Scientist: The target is a PASTA domain-containing protein from the Bacillus cereus group: QVPKATEQTLKSDRVFLVGDKPTMPNIQGWALRDVMNLAKTLQLNLKPSGTGYVTEQSVAEGTLLQPGTELGVTLVPPLEPQQEAEKP

The starting design is an antibody Fv, numbered sequentially along each chain: VH: EVQLVESGGGLVQPGGSLRLSCAASGFTIRDYRMHWVRQAPGQGLEWVAYIKPSISFKSYADSVKGRFTISADTSKNTAYLQMNSLRAEDTAVYYCARNLHETRAPYSFVAFEYWGQGTLVTVSS VL: DIQMTQSPSSLSASVGDRVTITCRASQSIDNYLAWYQQKPGKAPKLLIYSASKLQSGVPSRFSGSRSGTDFTLTISSLQPEDFATYYCQQDNLAFGTFTFGQGTKVEIK

Predicted starting complex, target first:
Amino acid sequence: QVPKATEQTLKSDRVFLVGDKPTMPNIQGWALRDVMNLAKTLQLNLKPSGTGYVTEQSVAEGTLLQPGTELGVTLVPPLEPQQEAEKP
Amino acid sequence: EVQLVESGGGLVQPGGSLRLSCAASGFTIRDYRMHWVRQAPGQGLEWVAYIKPSISFKSYADSVKGRFTISADTSKNTAYLQMNSLRAEDTAVYYCARNLHETRAPYSFVAFEYWGQGTLVTVSS
Amino acid sequence: DIQMTQSPSSLSASVGDRVTITCRASQSIDNYLAWYQQKPGKAPKLLIYSASKLQSGVPSRFSGSRSGTDFTLTISSLQPEDFATYYCQQDNLAFGTFTFGQGTKVEIK
């Protein structure tokens, strides 16, 4: 099993096993640091693009993972802090 | 010259299936995100799905999740929308669209610069 | 989901009039808003991206602006060819979905 991502930056998910092999989690919203930790633990070949938080992942959630699997991710800068819309 | 040509629309019964194609020319679809947007008769625009072909990432509107599958064949420079379990509310003109910038550019916006002519899907018993 | 509310739903105006169309987002979308023009039987055409940037080939009488979550499309002097329906769209990739407003039909008197 793979440790979940830090709770401070995104929702943490467990990696589910099918047999003895891990499956790809949904990493939407993960910070790059957390994706790097996942890739290190599971021996994935990480190919990040952009900055910020993950919006796209090349390996679909639930896919069986093997060491050496290439994982491409797209990162996008965070949104502005939320401002309440004023009612006219 | 950039062109997008949709095909595959037609009349289908509820519960049926249909596959739309979007043939692209003047650019390489691997370098962009490709979208489907639909418009029911007399209604507004509704985004349906996109694919980033370079990494095979796909995203869907909630209204079509589990029923529609977007795909791309980069060797044919064509995107597809497989529509299953069709319902009357899926009746619409379906447009394919390409966003403004290549995916390797550092932009977060996906404004649709190019659109096809649309293909009509009618779901009627 | 992010709701995009356009107003008005329709309007009638004369050639030469200044026309404004408003789009309000239900939460902050930064400047990630696009405006489209659609004529009957045709695909939409991009007018404005990033809230205020004019797309190439679009006449300078079109402009866009942002104040918080309120966005405005302005046609400074309405022309006969501007009869169309206009849509706003939030288009930030970070949301993963891309919501359109319901449209504003502009009729020429």

How does it sit?

Colleague: All structures and binding effects here are computed predictions, not measurements. The heavy chain surrounds E56, on a target strand. Heavy R33 and K52 form salt bridges to it, heavy Y50 adds a hydrogen bond, and heavy I55, heavy F57 and light L93 press against it. The light chain also reaches target V76 and the loop carrying L79 and E80.

Scientist: What is your estimate for R to L at heavy position 33, with D to S at light position 30?

Colleague: Binding weakens greatly, by this estimate. Heavy R33 paired with target E56, which leucine cannot do, while light D30 lay against the like-charged target E80. The candidate cannot be placed reliably. I suspect the lost salt bridge, though the mutations are not separated.

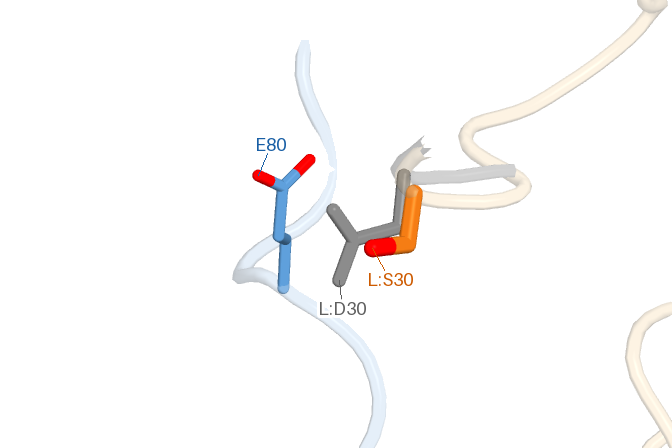
Light D to S at position 30, overlaid on the earlier pose near target E80, with the old side chain gray, the new orange and the target blue. Here and below, any dashes link polar atoms that lie close in one sampled model; the text follows the consensus of the predictions, so the two can differ.

Scientist: Does F to W at heavy position 57 leave affinity intact?

Colleague: No, predicted affinity drops sharply. This CDR-H2 phenylalanine rests against target E56 and Q57. No dependable pose emerges with tryptophan, whose larger ring may not fit.

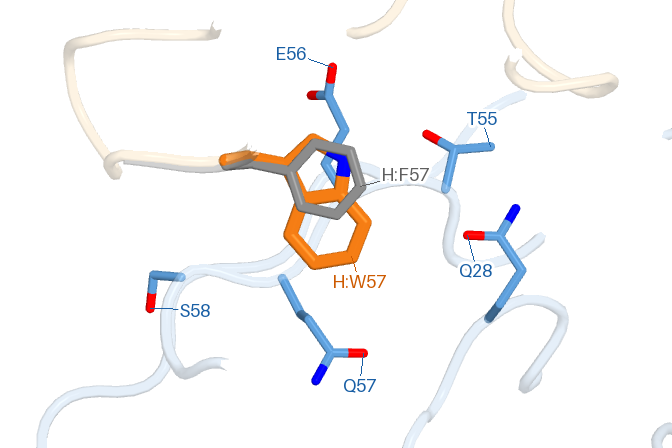
Heavy F to W at position 57, overlaid on the earlier pose near target E56 and Q57.

Scientist: Does L to F at light position 93 improve complementarity?

Colleague: No, modelled binding is far worse. Light L93, in CDR-L3, nestles against target E56 and V76. The candidate's placement is uncertain, but a rigid aromatic ring could crowd that spot.

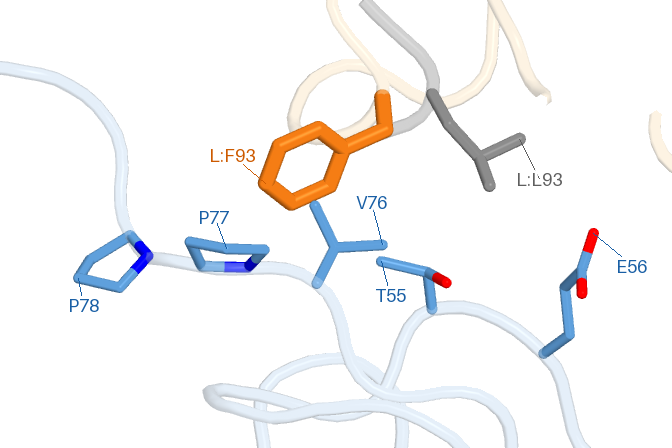
Light L to F at position 93, overlaid on the earlier pose near target E56 and V76.

Scientist: Do S to N at light position 28 and F to N at light position 95 strengthen, weaken or preserve binding?

Colleague: They roughly preserve it, by this estimate, and are not kept. Light S28 hydrogen-bonded to target E80, and light F95 lay against target L79. Neither asparagine holds a contact, the pose shifts, and light L93 leaves target V76. The contacts don't explain why this costs so little.

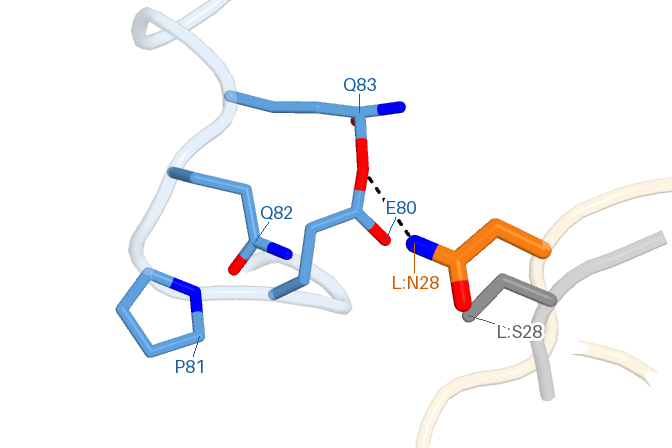
Light S to N at position 28, near target E80 through Q83.

Scientist: Is affinity intact after Y to K at heavy position 50 and K to S at heavy position 52?

Colleague: No, it is predicted to fall steeply. Both original residues engaged target E56, and heavy K52 also hydrogen-bonded to target T74. The candidate finds no trustworthy pose. Moving the lysine apparently fails to replace those bonds, suggesting that geometry matters alongside charge.

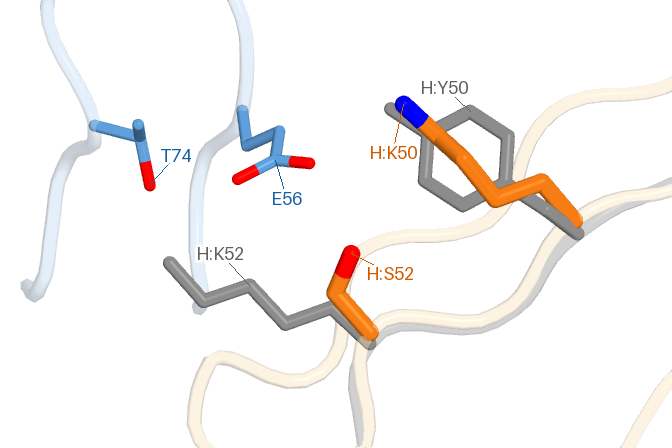
Heavy Y to K at position 50 and K to S at 52, overlaid on the earlier pose near target E56 and T74.

Scientist: Does S to G at heavy position 108 improve the fit?

Colleague: No, predicted binding is about unchanged. This CDR-H3 serine only grazed target V76 and P77, and glycine makes no lasting contact. As the pose shifts, target E80 loses both its salt bridge with light R66 and its closeness to acidic light D30, effects that may cancel.

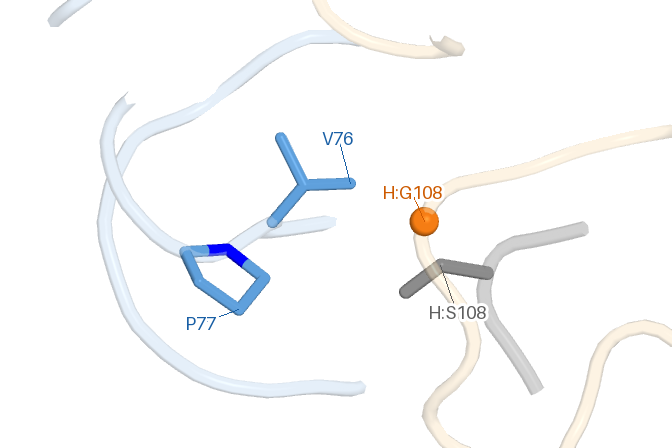
Heavy S to G at position 108, near target V76 and P77.

Scientist: What do you expect from K to V at heavy position 52, with N to E at light position 92?

Colleague: Much weaker binding, by this estimate. Valine cannot reproduce lysine's bonds to target E56 and T74. Light N92 merely brushed target L79, but glutamate adds negative charge near an acidic surface. Either could be responsible, and there is no reliable pose to inspect.

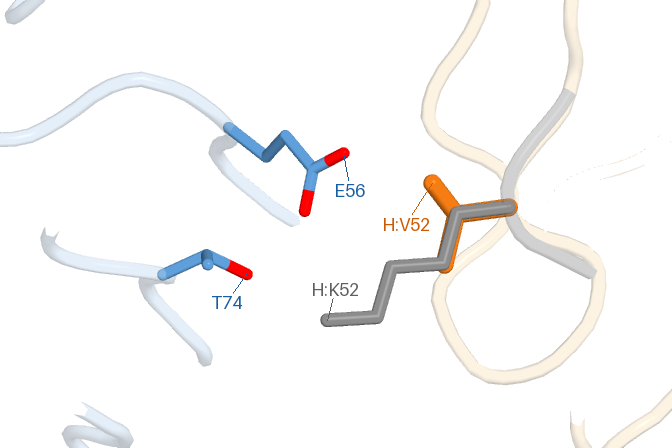
Heavy K to V at position 52, overlaid on the earlier pose near target E56 and T74.

Scientist: Does D to G at light position 30 leave affinity intact?

Colleague: Yes, computed affinity is essentially intact, and the starting design remains the incumbent. Glycine removes the like charge beside target E80 and skims target L79, which light Y32 now meets in a shifted pose. That repulsion seems a minor burden.

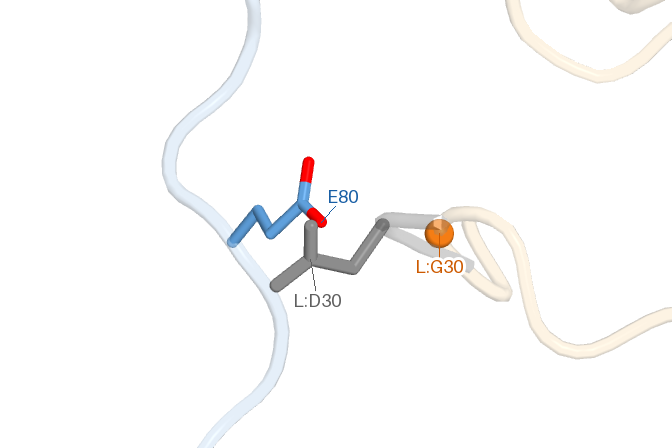
Light D to G at position 30, near target E80.

Scientist: Do I to L at heavy position 55 and R to S at heavy position 104 improve complementarity?

Colleague: Yes, predicted binding improves, and this candidate becomes the incumbent. Heavy I55 touched target E56 and S58, whereas leucine lies against S58 and G72. Heavy position 104 has no consistent contact before or after. Leucine branches farther from the backbone, which may suit this surface, but neither mutation can take sole credit.

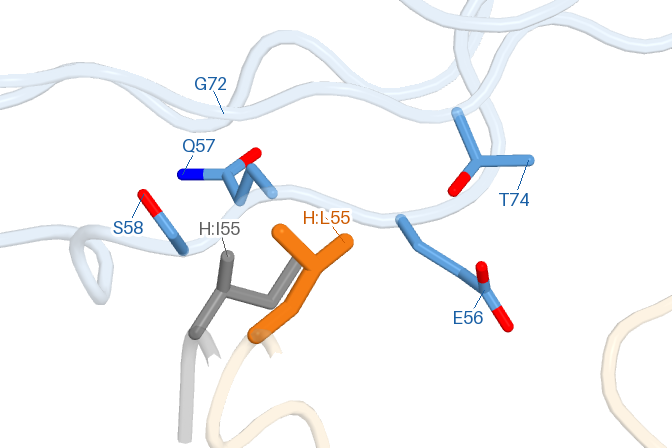
Heavy I to L at position 55, near target E56, S58 and G72.

Scientist: Does A to G at light position 94 strengthen, weaken or preserve binding?

Colleague: It weakens it severely against the new incumbent, by this estimate. Alanine's methyl group sat against target V76, and the glycine candidate cannot be positioned with confidence. Lost hydrophobic contact or a floppier CDR-L3 could explain it.

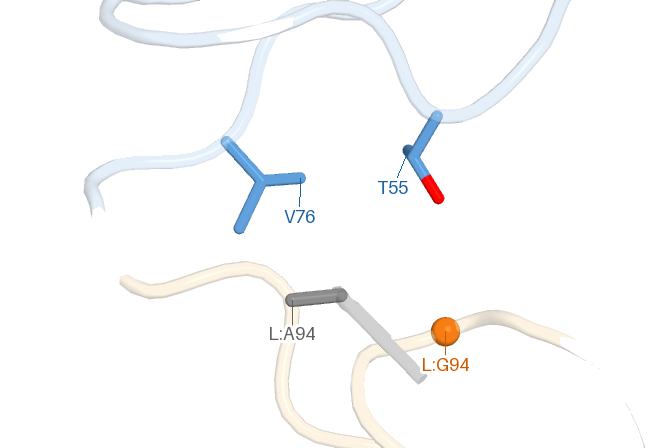
Light A to G at position 94, overlaid on the earlier pose near target T55 and V76.

Scientist: Is affinity intact with L to I at light position 93?

Colleague: No, modelled affinity drops. In the incumbent, leucine fits against target T55, E56 and V76, and its backbone hydrogen-bonds to T55. Isoleucine only brushes them in a shifted pose, without that bond. Together with the phenylalanine result, this suggests that hydrophobicity is not enough and shape matters.

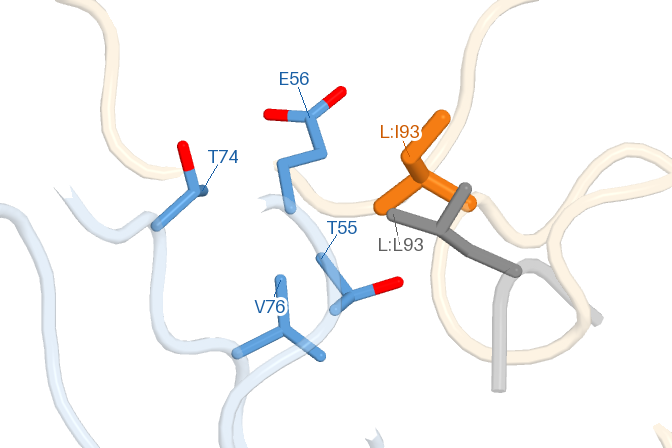
Light L to I at position 93, near target T55, E56 and V76.

Scientist: Does G to R at light position 96 improve complementarity?

Colleague: Yes, predicted binding improves greatly, making this the incumbent. Glycine had no stable contact. Arginine lies along target Q28 and hydrogen-bonds to Q28 and T55, including the T55 backbone. Its reach and multiple donors probably outweigh what the shifted pose gives up: light D30 against target L79, and light L93 against target E56.

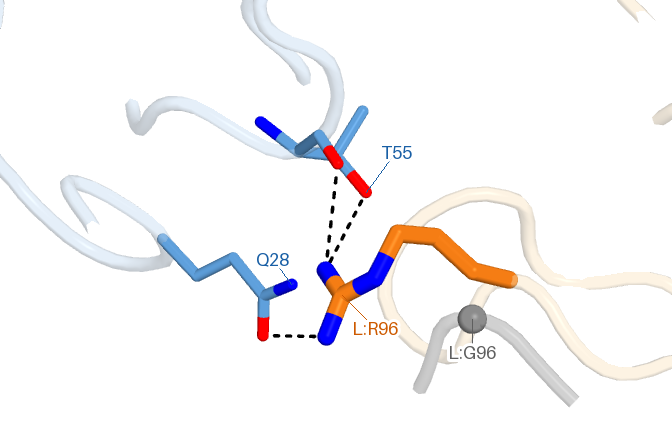
Light G to R at position 96, near target Q28 and T55.

Scientist: What is your estimate for Y to T at heavy position 107, with S to G at heavy position 108?

Colleague: Binding is roughly preserved, by this estimate, so the incumbent stays. Neither residue at heavy 107 holds onto the target. Heavy S108 now rests on target V76, and glycine gives that up at little apparent cost.

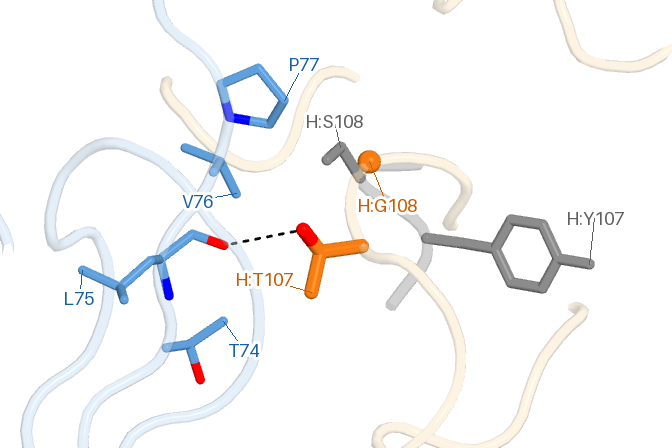
Heavy Y to T at position 107 and S to G at 108, near target T74 through P77.

Scientist: Does S to G at heavy position 108 alone leave affinity intact?

Colleague: Yes, predicted affinity holds, though the mutation is not adopted. The serine's contact with target V76 disappears, while light L93 regains target E56. Again the serine looks dispensable.

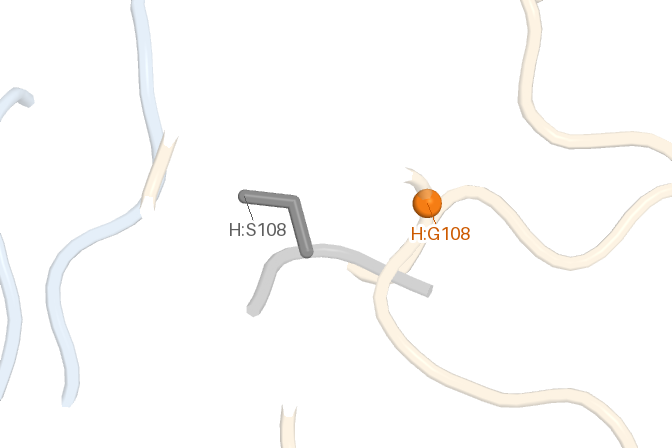
Heavy S to G at position 108, with the old binder overlaid on the new pose and no target residue close enough to draw.

Scientist: Does Y to T at heavy position 107 alone improve the fit?

Colleague: No, computed binding is about unchanged, and the incumbent stands. Neither side chain engages the target steadily, so the ring probably contributes little.

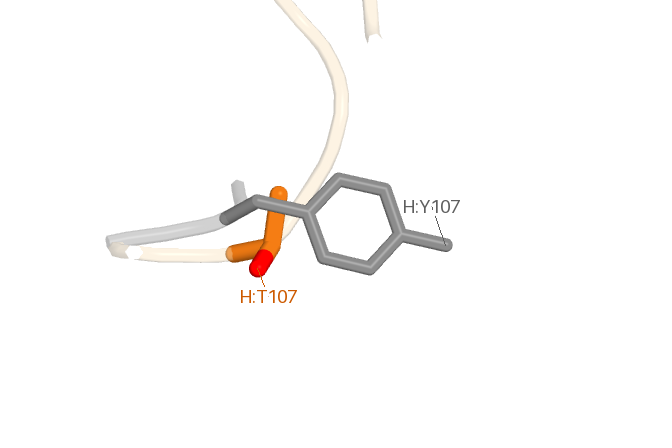
Heavy Y to T at position 107, with no target residue close enough to draw.

Scientist: Do R to H at heavy position 33 and F to L at heavy position 57 strengthen, weaken or preserve binding?

Colleague: They weaken it greatly, by this estimate. Histidine is shorter than arginine and mostly neutral, a poor salt-bridge partner for target E56. Leucine lacks the flat ring that covered target E56 and Q57. No convincing pose emerges, and either loss could matter.

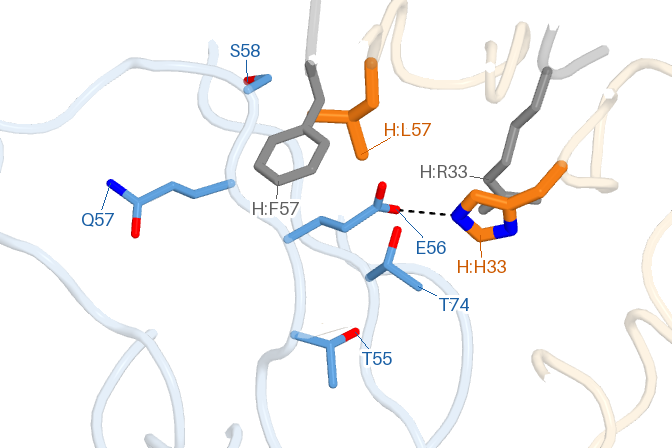
Heavy R to H at position 33 and F to L at 57, overlaid on the earlier pose near target E56 and Q57.

Scientist: Which design comes out best overall?

Colleague: The one carrying I to L at heavy position 55, R to S at heavy position 104 and G to R at light position 96: VH: EVQLVESGGGLVQPGGSLRLSCAASGFTIRDYRMHWVRQAPGQGLEWVAYIKPSLSFKSYADSVKGRFTISADTSKNTAYLQMNSLRAEDTAVYYCARNLHETSAPYSFVAFEYWGQGTLVTVSS VL: DIQMTQSPSSLSASVGDRVTITCRASQSIDNYLAWYQQKPGKAPKLLIYSASKLQSGVPSRFSGSRSGTDFTLTISSLQPEDFATYYCQQDNLAFRTFTFGQGTKVEIK

Its predicted binding is far better than the starting design's, with moderate confidence in the interface.

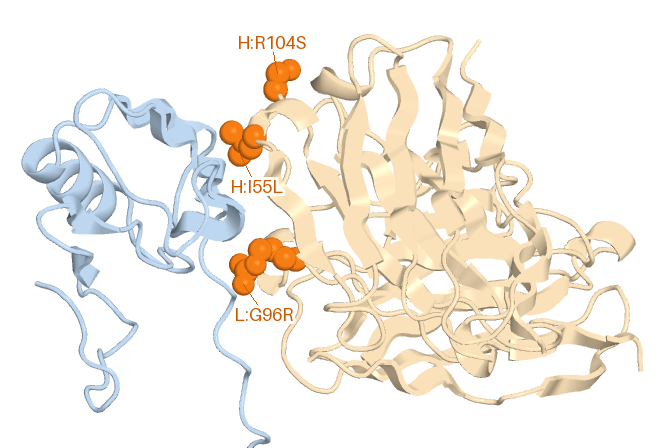
The final complex, with the target pale blue, the binder pale orange and the mutated side chains as orange spheres.

Scientist: What does this target want from a binder?

Colleague: The predictions favor surrounding target E56 with positive charges at heavy 33 and 52 and a hydrogen-bonding tyrosine at heavy 50. They favor closely fitted hydrophobic groups nearby: heavy F57, light L93, light A94 and possibly heavy L55. The clearest gain comes from a long hydrogen-bond donor, arginine, at light 96, reaching target Q28 and T55.

They disfavor a larger ring at heavy 57, reshaping light L93 and removing the methyl at light 94. Every candidate that replaces a polar partner of target E56 also fares badly, although each carries two mutations. Trimming heavy 107 or 108, or removing the charge at light 30, makes little predicted difference.